Client: The target is a SpoIIAA-like protein from Pontibacter: MVTPIPAATHDTPMREFKSATGKTYLTISHDKKNRWIYNNWTGYVSTDNVKVGSTSFLEVLQQTGCAFTLIDNRELVGPWDQSLEWIKNEWVPAAKKVGLRFYAHVVNKDTFAEAAALQMQDFVKGEFEMRVFYSMPDAQEWLQQQMSVPI

The starting design is a 79-residue minibinder: MKFTEKMAILESAFEKVASKKISISFQIKFLKRILDDLDELKKENKDLEKFDVYEEFLDFEKQIKKYLKRLKKRRRKKQ

Predicted starting complex, target first:
């Protein structure tokens, strides 16, 4: 289920997604100051939640033209590797096509969510730059460094 | 209590088990209880496939079973 966020200028996420049980599982924000798209995935997410949220994320990438993304999965629980085939075959080619270049993915070490992220990193090679991080500061620093390097 | 509300309670329970720093054995015990509660929820709700959240229920059940299986493998390796 997708719930559009009312137009608010600077403190409100662009998109918020609630599960069938009413819990917010994803927010998408455009951090204009830092010039990246921020995703925060929280709690348990179903396969359908991943598809709906990630499709909306593609729409945000297309609308903004932003090439830099920060994915905060520190509060994501459980394995999501059942979604990896769809991500590989559908989402990744579409994300590359709309101009995504840098994908910073933050997880907690020694979790089943980490295992899925490492599998994704492996099949993304050659499409865009994905890197897995274990702290938000490291991920933010990496994105800032990529912004400082001319194409 | 409605099916969706009971499902939300079980989802919250799973999230707490998966995020807490408790032993693998306790995690396994609590996940088995959650699966028992999901089975009871199925039995309490005739025509479960007619609920809007039916596919979400199946996906949740499958993911808990997968998580449990992986925890059992980790416990074996720690022995």
């Amino acid at each position: 289920m997708v719930t559009p966020i009312p137009a608010a200028t600077h403190d409100t996420p662009m998109r918020e997604f609630k599960s069938a049980t009413g819990k917010t599982y994803l927010t998408i924000s455009h951090d204009k100051k830092n010039r990246w798209i921020y995703n925060n995935w929280t709690g348990y997410v179903s396969t359908d939640n991943v598809k709906v949220g990630s499709t909306s994320f593609l729409e945000v990438l297309q609308q903004t033209g932003c090439a830099f993304t920060l994915i905060d999965n520190r509060e994501l629980v459980g394995p999501w590797d059942q979604s990896l085939e769809w991500i590989k075959n559908e989402w990744v080619p579409a994300a590359k096509k709309v101009g995504l270049r840098f994908y910073a993915h933050v997880v907690n070490k020694d979790t089943f969510a980490e295992a899925a992220a490492l599998q994704m990193q492996d099949f993304v090679k050659g499409e865009f730059e994905m890197r897995v991080f274990y702290s938000m500061p490291d991920a933010q620093e990496w994105l800032q460094q990529q912004m400082s390097v001319p194409i | 209590m409605k099916f969706t509300e009971k499902m939300a309670i079980l989802e919250s329970a799973f999230e707490k088990v998966a995020s807490k720093k408790i032993s693998i054995s306790f995690q396994i015990k609590f996940l088995k209880r959650i699966l028992d509660d999901l089975d009871e929820l199925k039995k309490e709700n005739k025509d479960l496939e007619k609920f809007d959240v039916y596919e979400e229920f199946l996906d949740f059940e499958k993911q808990i079973k997968k998580y449990l299986k992986r925890l059992k493998k980790r416990r074996r390796k720690k022995q």

How does it sit?

Consultant: The structures and outcomes here are all computed, with a model's score for the interface standing in for any measurement. The binder's first helix lies along target Thr21, Lys23, Tyr44 and Val77. Its third helix runs from target Ser46 and Thr47, past Tyr44, toward Pro79, Asp81 and Phe112. Mutations are always in the binder, and the partners I name for them are in the target.

Client: The first candidate has glutamate 15 to aspartate, glutamine 63 to proline and arginine 70 to lysine. How does it fare?

Consultant: Glu15 forms a salt bridge with Lys23 and a hydrogen bond to the Tyr44 backbone, Gln63 bonds to Gln82 and the Val45 backbone, and Arg70 pairs with Asp81. The candidate ranks far lower, with no reliable placement on the target. Proline may disrupt the third helix, though any of the three could contribute.

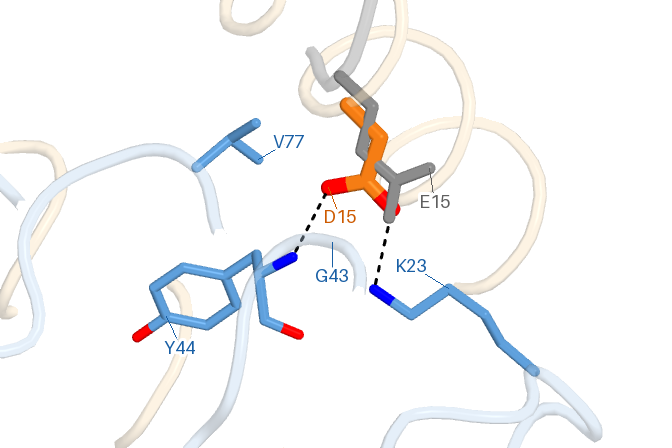
Glutamate 15 to aspartate near target Lys23 and Tyr44, with the old side chain gray, the new one orange and target residues blue. The close-ups each come from a single predicted structure, whose polar contacts are dashed; the description keeps to bonds found in a majority of the models.

Client: What about glutamate 11 to alanine, glutamate 15 to aspartate and alanine 18 to threonine?

Consultant: Glu11 hydrogen-bonds to Thr21, Glu15 pairs with Lys23, and Ala18 rests on Val77. This is far inferior by the score, and the model cannot settle on an arrangement. Shortening both glutamates plausibly removes the first helix's polar anchors.

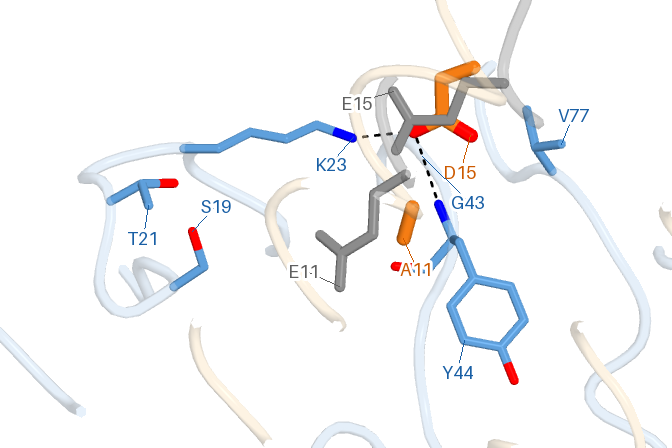
Glutamate 15 to aspartate and glutamate 11 to alanine, near target Thr21, Lys23 and Tyr44.

Client: And methionine 7 to phenylalanine, alanine 18 to glutamine and phenylalanine 60 to serine?

Consultant: These positions lie against Thr21, Val77 and Tyr44, respectively. The mutations are predicted to destabilize the complex greatly, leaving its geometry uncertain. Serine is probably too small and polar to cover the tyrosine ring.

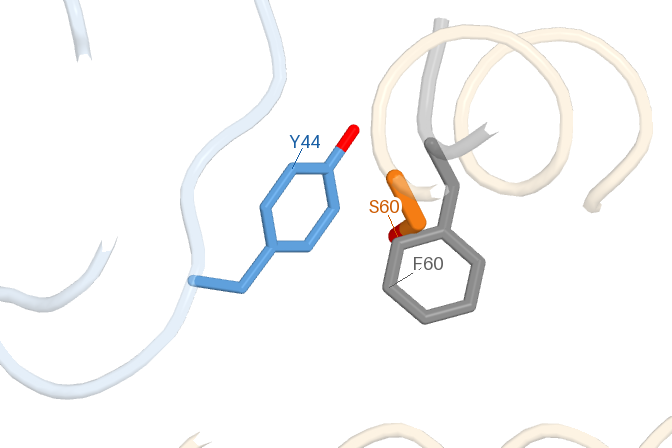
Phenylalanine 60 to serine beside target Tyr44.

Client: Suppose we take glutamate 15 to leucine, lysine 66 to threonine and arginine 70 to valine?

Consultant: Glu15 makes a salt bridge to Lys23, while Lys66 and Arg70 both pair with Asp81. The ranking falls sharply, and no dependable structure emerges. Losing these charge pairs together may be too much, and leucine's side chain cannot hydrogen-bond.

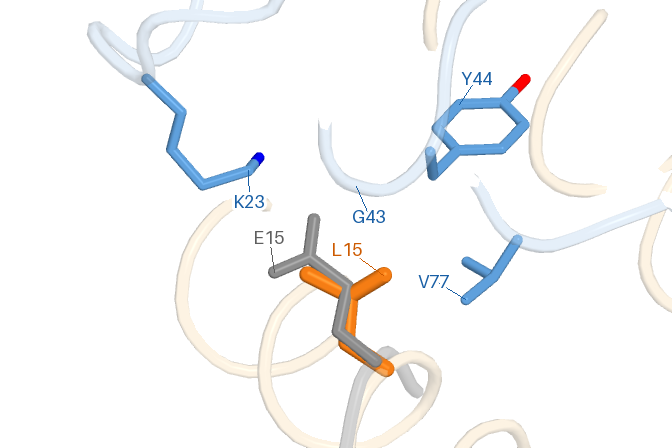
Glutamate 15 to leucine near target Lys23, Tyr44 and Val77.

Client: How about methionine 7 to asparagine, aspartate 59 to serine and arginine 74 to phenylalanine?

Consultant: Met7 touches Thr21, Asp59 hydrogen-bonds to Tyr44 and Thr47, and Arg74 leans on Phe112. This candidate ranks much lower, without a trustworthy docked position. Serine likely cannot reproduce the carboxylate's hydrogen bonds.

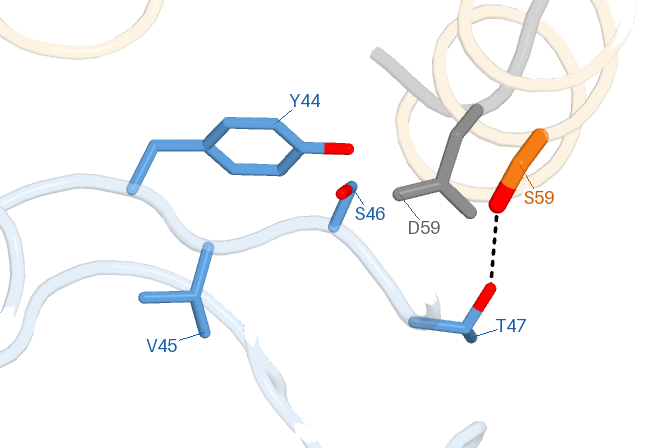
Aspartate 59 to serine beside target Tyr44, Ser46 and Thr47.

Client: What of threonine 4 to methionine, aspartate 59 to leucine and arginine 74 to isoleucine?

Consultant: Thr4 meets Thr21, Asp59 bonds to Tyr44 and Thr47, and Arg74 contacts Phe112. By the score it is greatly inferior, and its placement is unresolved. Leucine may leave Thr47's polar groups unsatisfied, although position 74 again changes too.

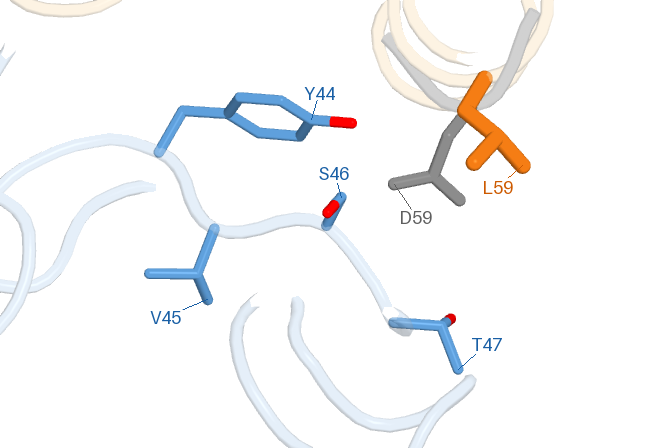
Aspartate 59 to leucine beside target Tyr44, Ser46 and Thr47.

Client: And phenylalanine 60 to leucine, glutamine 63 to glycine and arginine 70 to tryptophan?

Consultant: Phe60 and Gln63 lie against Tyr44, Gln63 also bonds to Val45 and Gln82, and Arg70 contacts Asp81 and Phe112. The set is predicted to stabilize the complex and becomes the parent sequence. Leu60 still covers Tyr44, Gly63 only grazes the target, and Trp70 spreads across Asp110, Thr111 and Phe112. Binder Glu11 also gains a salt bridge to Lys23. The broad indole may outweigh the lost polar contacts, but no mutation can be credited alone.

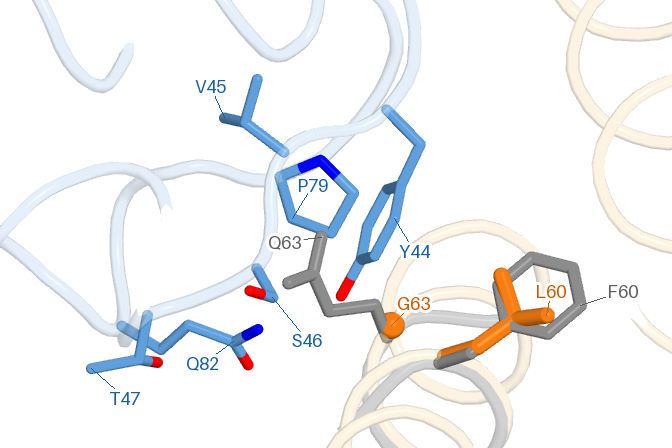
Glutamine 63 to glycine and phenylalanine 60 to leucine, near target Tyr44, Pro79 and Gln82.

Client: From that parent, what about lysine 20 to glutamate, aspartate 59 to asparagine and lysine 66 to glutamate?

Consultant: Binder Lys20 bonds to the Asp110 backbone, Asp59 to Tyr44, Thr47 and now Gln82, and Lys66 pairs with Asp81. The candidate ranks lower. Glu20 has no lasting partner, Asn59 loses the bonds to Thr47 and Gln82, and Glu66 sits near the like-charged Asp81. Repulsion and lost hydrogen bonds probably both count.

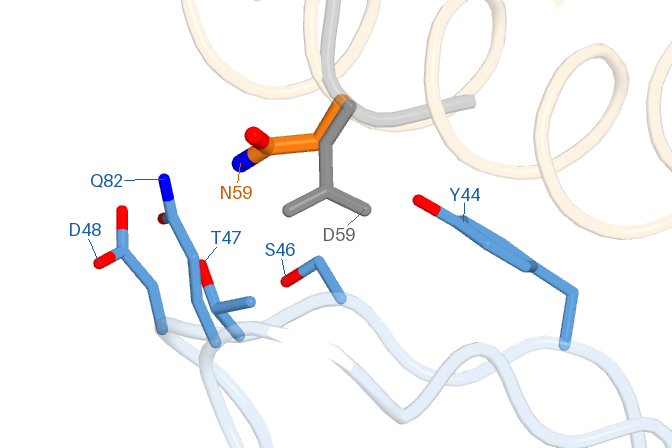
Aspartate 59 to asparagine near target Tyr44, Thr47 and Gln82.

Client: How about glutamate 11 to aspartate, phenylalanine 14 to tyrosine and lysine 66 to leucine?

Consultant: Glu11 engages Thr21 and Lys23, Phe14 covers Tyr44 and Val77, and Lys66 meets Pro79 and Asp81. Strong destabilization is predicted. Asp11 keeps the salt bridge but loses Thr21, Tyr14 loses Val77, and Leu66 touches only Phe112. The first helix may be seated less well.

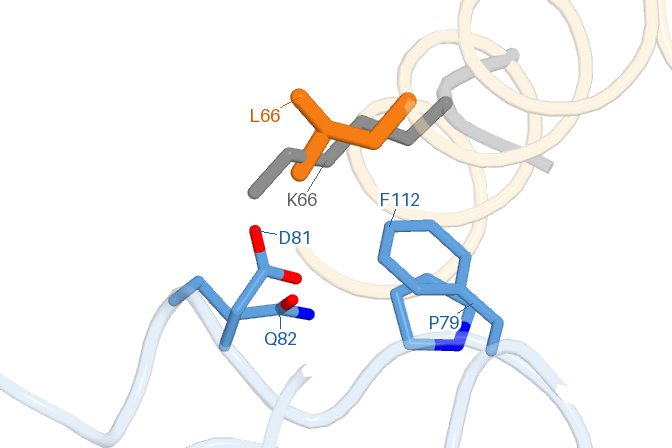
Lysine 66 to leucine near target Pro79, Asp81 and Phe112.

Client: Consider aspartate 59 to tyrosine, lysine 66 to tyrosine and arginine 74 to tyrosine.

Consultant: Asp59 bonds around Thr47, Lys66 pairs with Asp81, and Arg74 now just brushes Asp110. The result is inferior by the score. Tyr66 contacts Pro79, Asp81 and Phe112, and Tyr74 rests on Asp110, but Tyr59 loses the bonds to Thr47 and Gln82. The added packing apparently cannot compensate.

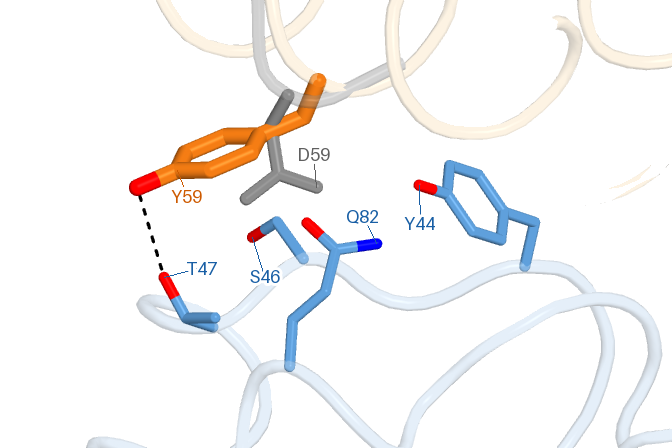
Aspartate 59 to tyrosine near target Tyr44, Ser46 and Thr47.

Client: And threonine 4 to tryptophan, phenylalanine 14 to methionine and lysine 66 to histidine?

Consultant: Thr4 skims Ala20 and Thr21, Phe14 covers Tyr44 and Val77, and Lys66 meets Pro79 and Asp81. This one ranks below the parent sequence. Trp4 adds little, Met14 keeps the same partners, and His66 bonds to Asp81 while touching Pro79, Gln82 and Phe112. Binder Met7 loses Thr21, but the contacts offer no clear explanation.

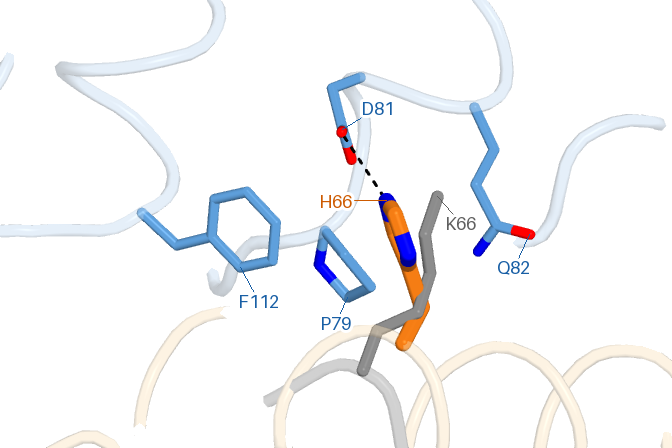
Lysine 66 to histidine near target Pro79, Asp81, Gln82 and Phe112.

Client: What happens with lysine 20 to histidine, glutamate 56 to methionine and tryptophan 70 to isoleucine?

Consultant: Binder Lys20 bonds to Asp110, Glu56 bonds to Ser46, and Trp70 covers Asp110 through Phe112. The candidate ranks far lower, with no convincing docked structure. Losing the large indole is a plausible cause, though it is not isolated.

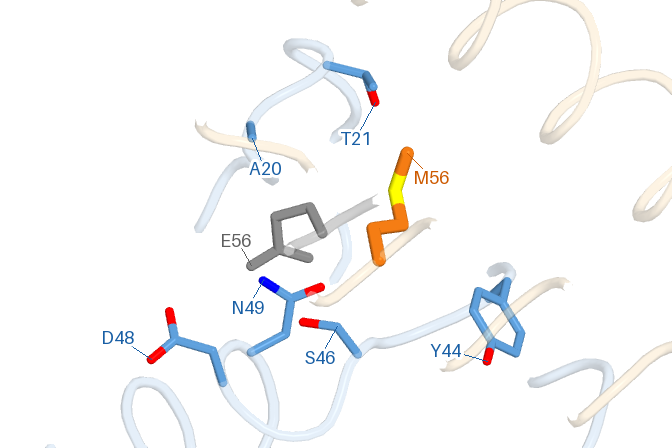
Glutamate 56 to methionine near target Ala20, Ser46 and Asp48.

Client: What about asparagine 45 to glutamate, glutamate 55 to leucine and lysine 66 to isoleucine?

Consultant: Binder Asn45 and Glu55 have no persistent target partners, while Lys66 meets Pro79 and Asp81. This is superior by the score and becomes the parent sequence. Ile66 gives up the salt bridge and nestles against Pro79, Gln82 and Phe112, while Glu45 and Leu55 still make no regular contact. Nonpolar packing may suit this patch, but the other two could act indirectly, and the earlier candidate with Leu66 ranks far lower.

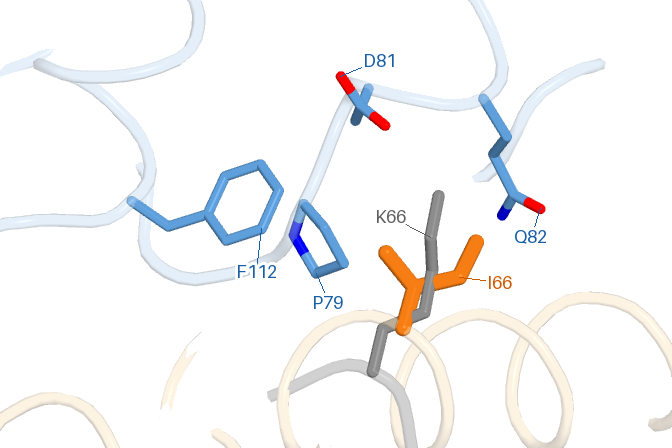
Lysine 66 to isoleucine near target Pro79, Gln82 and Phe112.

Client: Building on that, how do glutamate 11 to aspartate, valine 53 to serine and arginine 74 to leucine fare?

Consultant: Glu11 engages Thr21 and Lys23, Val53 rests on Ala20, and Arg74 grazes Asp110. They are predicted to destabilize the complex severely. Asp11 again keeps Lys23 but loses Thr21, Ser53 scarcely reaches Ala20, and Leu74 has no stable partner. The repeated pattern suggests that glutamate's extra length matters.

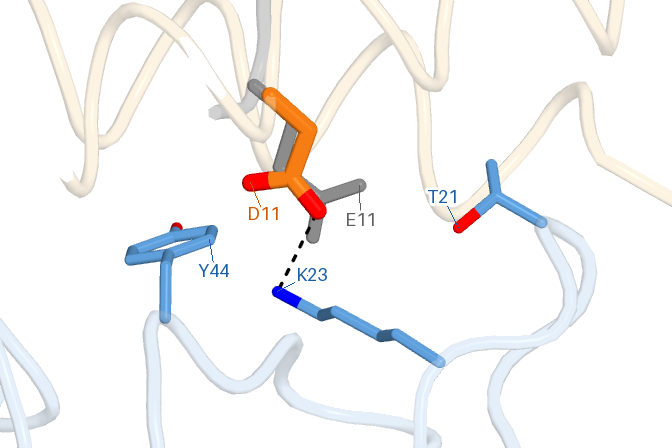
Glutamate 11 to aspartate near target Thr21, Lys23 and Tyr44.

Client: And lysine 46 to proline, glutamate 56 to phenylalanine and lysine 73 to glutamate?

Consultant: Neither binder lysine holds onto the target, while Glu56 touches Ala20 and bonds to Ser46, close to the like-charged Asp48. The ranking is essentially unchanged, so the parent sequence stays. Pro46 and Glu73 remain free of the target, and Phe56 lies across Ser19, Ala20, Thr21, Tyr44 and Ser46. That packing may offset the lost Ser46 bond and binder Glu11's lost salt bridge.

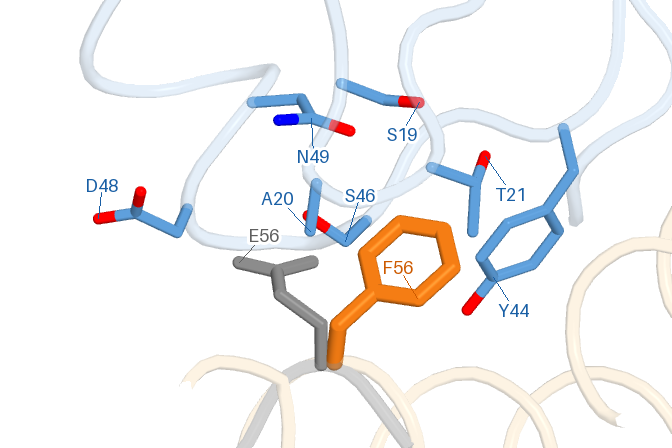
Glutamate 56 to phenylalanine near target Ala20, Tyr44 and Ser46.

Client: How about methionine 7 to leucine, glutamate 15 to asparagine and glutamate 56 to phenylalanine?

Consultant: Met7 touches Thr21, Glu15 engages Lys23 and the Tyr44 backbone, and Glu56 bonds to Ser46. By the score, this is about level with the parent sequence. Leu7 retains Thr21, Phe56 packs as before, and Asn15 keeps the backbone bond without the salt bridge. That charge pair seems dispensable, at least alongside Phe56.

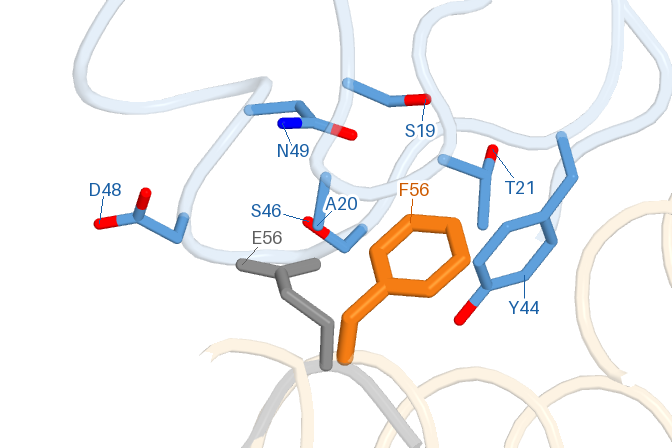
Glutamate 56 to phenylalanine near target Ser19, Thr21 and Tyr44.

Client: What of alanine 8 to glycine, glutamate 56 to phenylalanine and arginine 74 to lysine?

Consultant: Ala8 sits on Thr21, Glu56 bonds to Ser46, and Arg74 skims Asp110. Predicted stability hardly moves. Phe56 makes the same contacts, Lys74 bonds to the Asp110 backbone, Gly8 nearly loses Thr21, and binder Val53 leaves Ala20. Gains and losses may cancel.

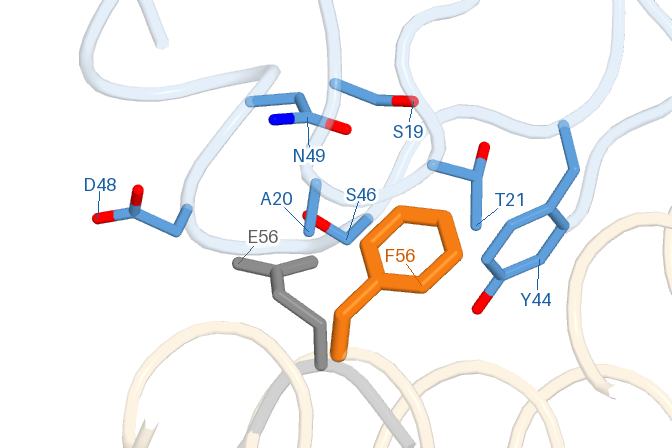
Glutamate 56 to phenylalanine near target Ala20, Ser46 and Asp48.

Client: And glutamate 15 to asparagine, valine 53 to serine and leucine 60 to phenylalanine?

Consultant: Glu15 engages Lys23 and Tyr44, Val53 rests on Ala20, and Leu60 covers Tyr44. The candidate ranks lower. Asn15 loses Lys23, Phe60 keeps Tyr44, and Ser53 hardly meets Ala20. As in the other Ser53 candidate, binder Glu56 shifts from Ser46 toward Ala20 and Asn49, so valine may help seat this region.

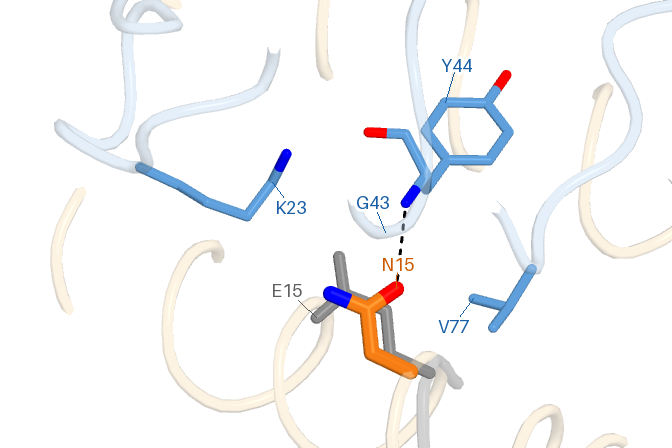
Glutamate 15 to asparagine near target Lys23, Tyr44 and Val77.

Client: What about methionine 7 to leucine, alanine 8 to threonine and glutamate 11 to histidine?

Consultant: All three contact Thr21, and Glu11 also pairs with Lys23. The combination is far inferior by the score. Leu7 keeps Thr21 and Thr8 only brushes it, while His11 abandons both partners for Tyr44. Leu7 is tolerated in an earlier candidate, so suspicion falls on the other two, especially His11.

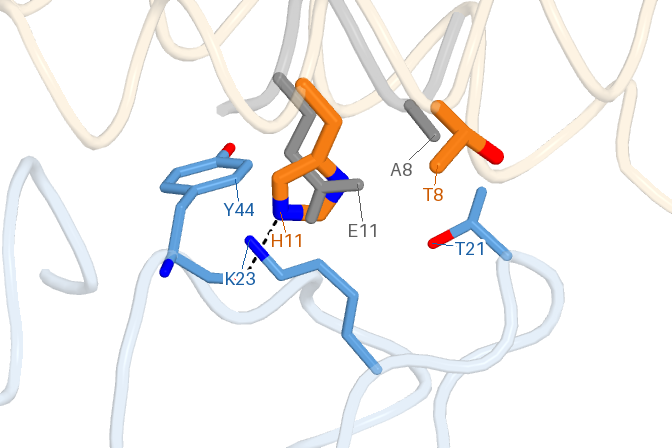
Glutamate 11 to histidine and alanine 8 to threonine, near target Thr21, Lys23 and Tyr44.

Client: Which design is best overall?

Consultant: It carries phenylalanine 60 to leucine, glutamine 63 to glycine and arginine 70 to tryptophan, followed by asparagine 45 to glutamate, glutamate 55 to leucine and lysine 66 to isoleucine. It ranks far above the starting design, and its interface is predicted with confidence.

Its sequence is: MKFTEKMAILESAFEKVASKKISISFQIKFLKRILDDLDELKKEEKDLEKFDVYLEFLDLEKGIKIYLKWLKKRRRKKQ

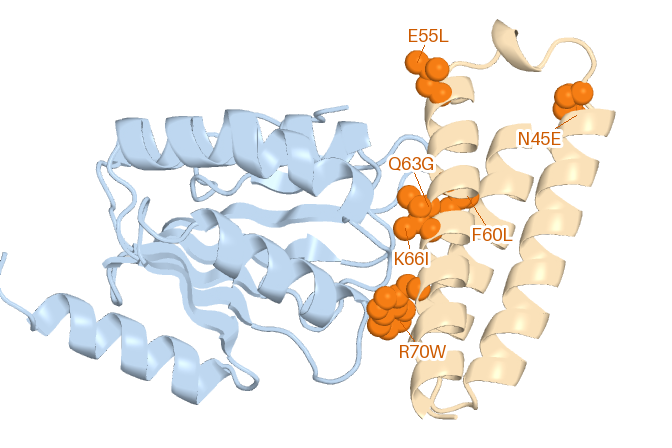
The final complex, with the target pale blue, the binder pale orange and side chains that differ from the start as orange spheres.

Client: So what does this target want from a binder?

Consultant: With the caution that mutations always come in groups, the predictions favor polar anchors combined with nonpolar packing. Binder Glu11 reaches target Thr21 and Lys23, and Asp59 bonds to Tyr44 and Thr47. Every candidate replacing either ranks lower, even with a close chemical relative. Position 15 appears to need a hydrogen bond to the Tyr44 backbone, which glutamate or asparagine supplies.

For packing, they favor binder Phe14 and Leu60 on target Tyr44, Val53 on Ala20, and Ile66 and a large aromatic, Trp70, around Phe112. Salt bridges to target Asp81 appear dispensable, and binder position 56 accepts glutamate or phenylalanine. They argue against shortening Glu11, putting serine at 53 or 60, introducing proline into the third helix, or placing a negative charge at 66 beside target Asp81.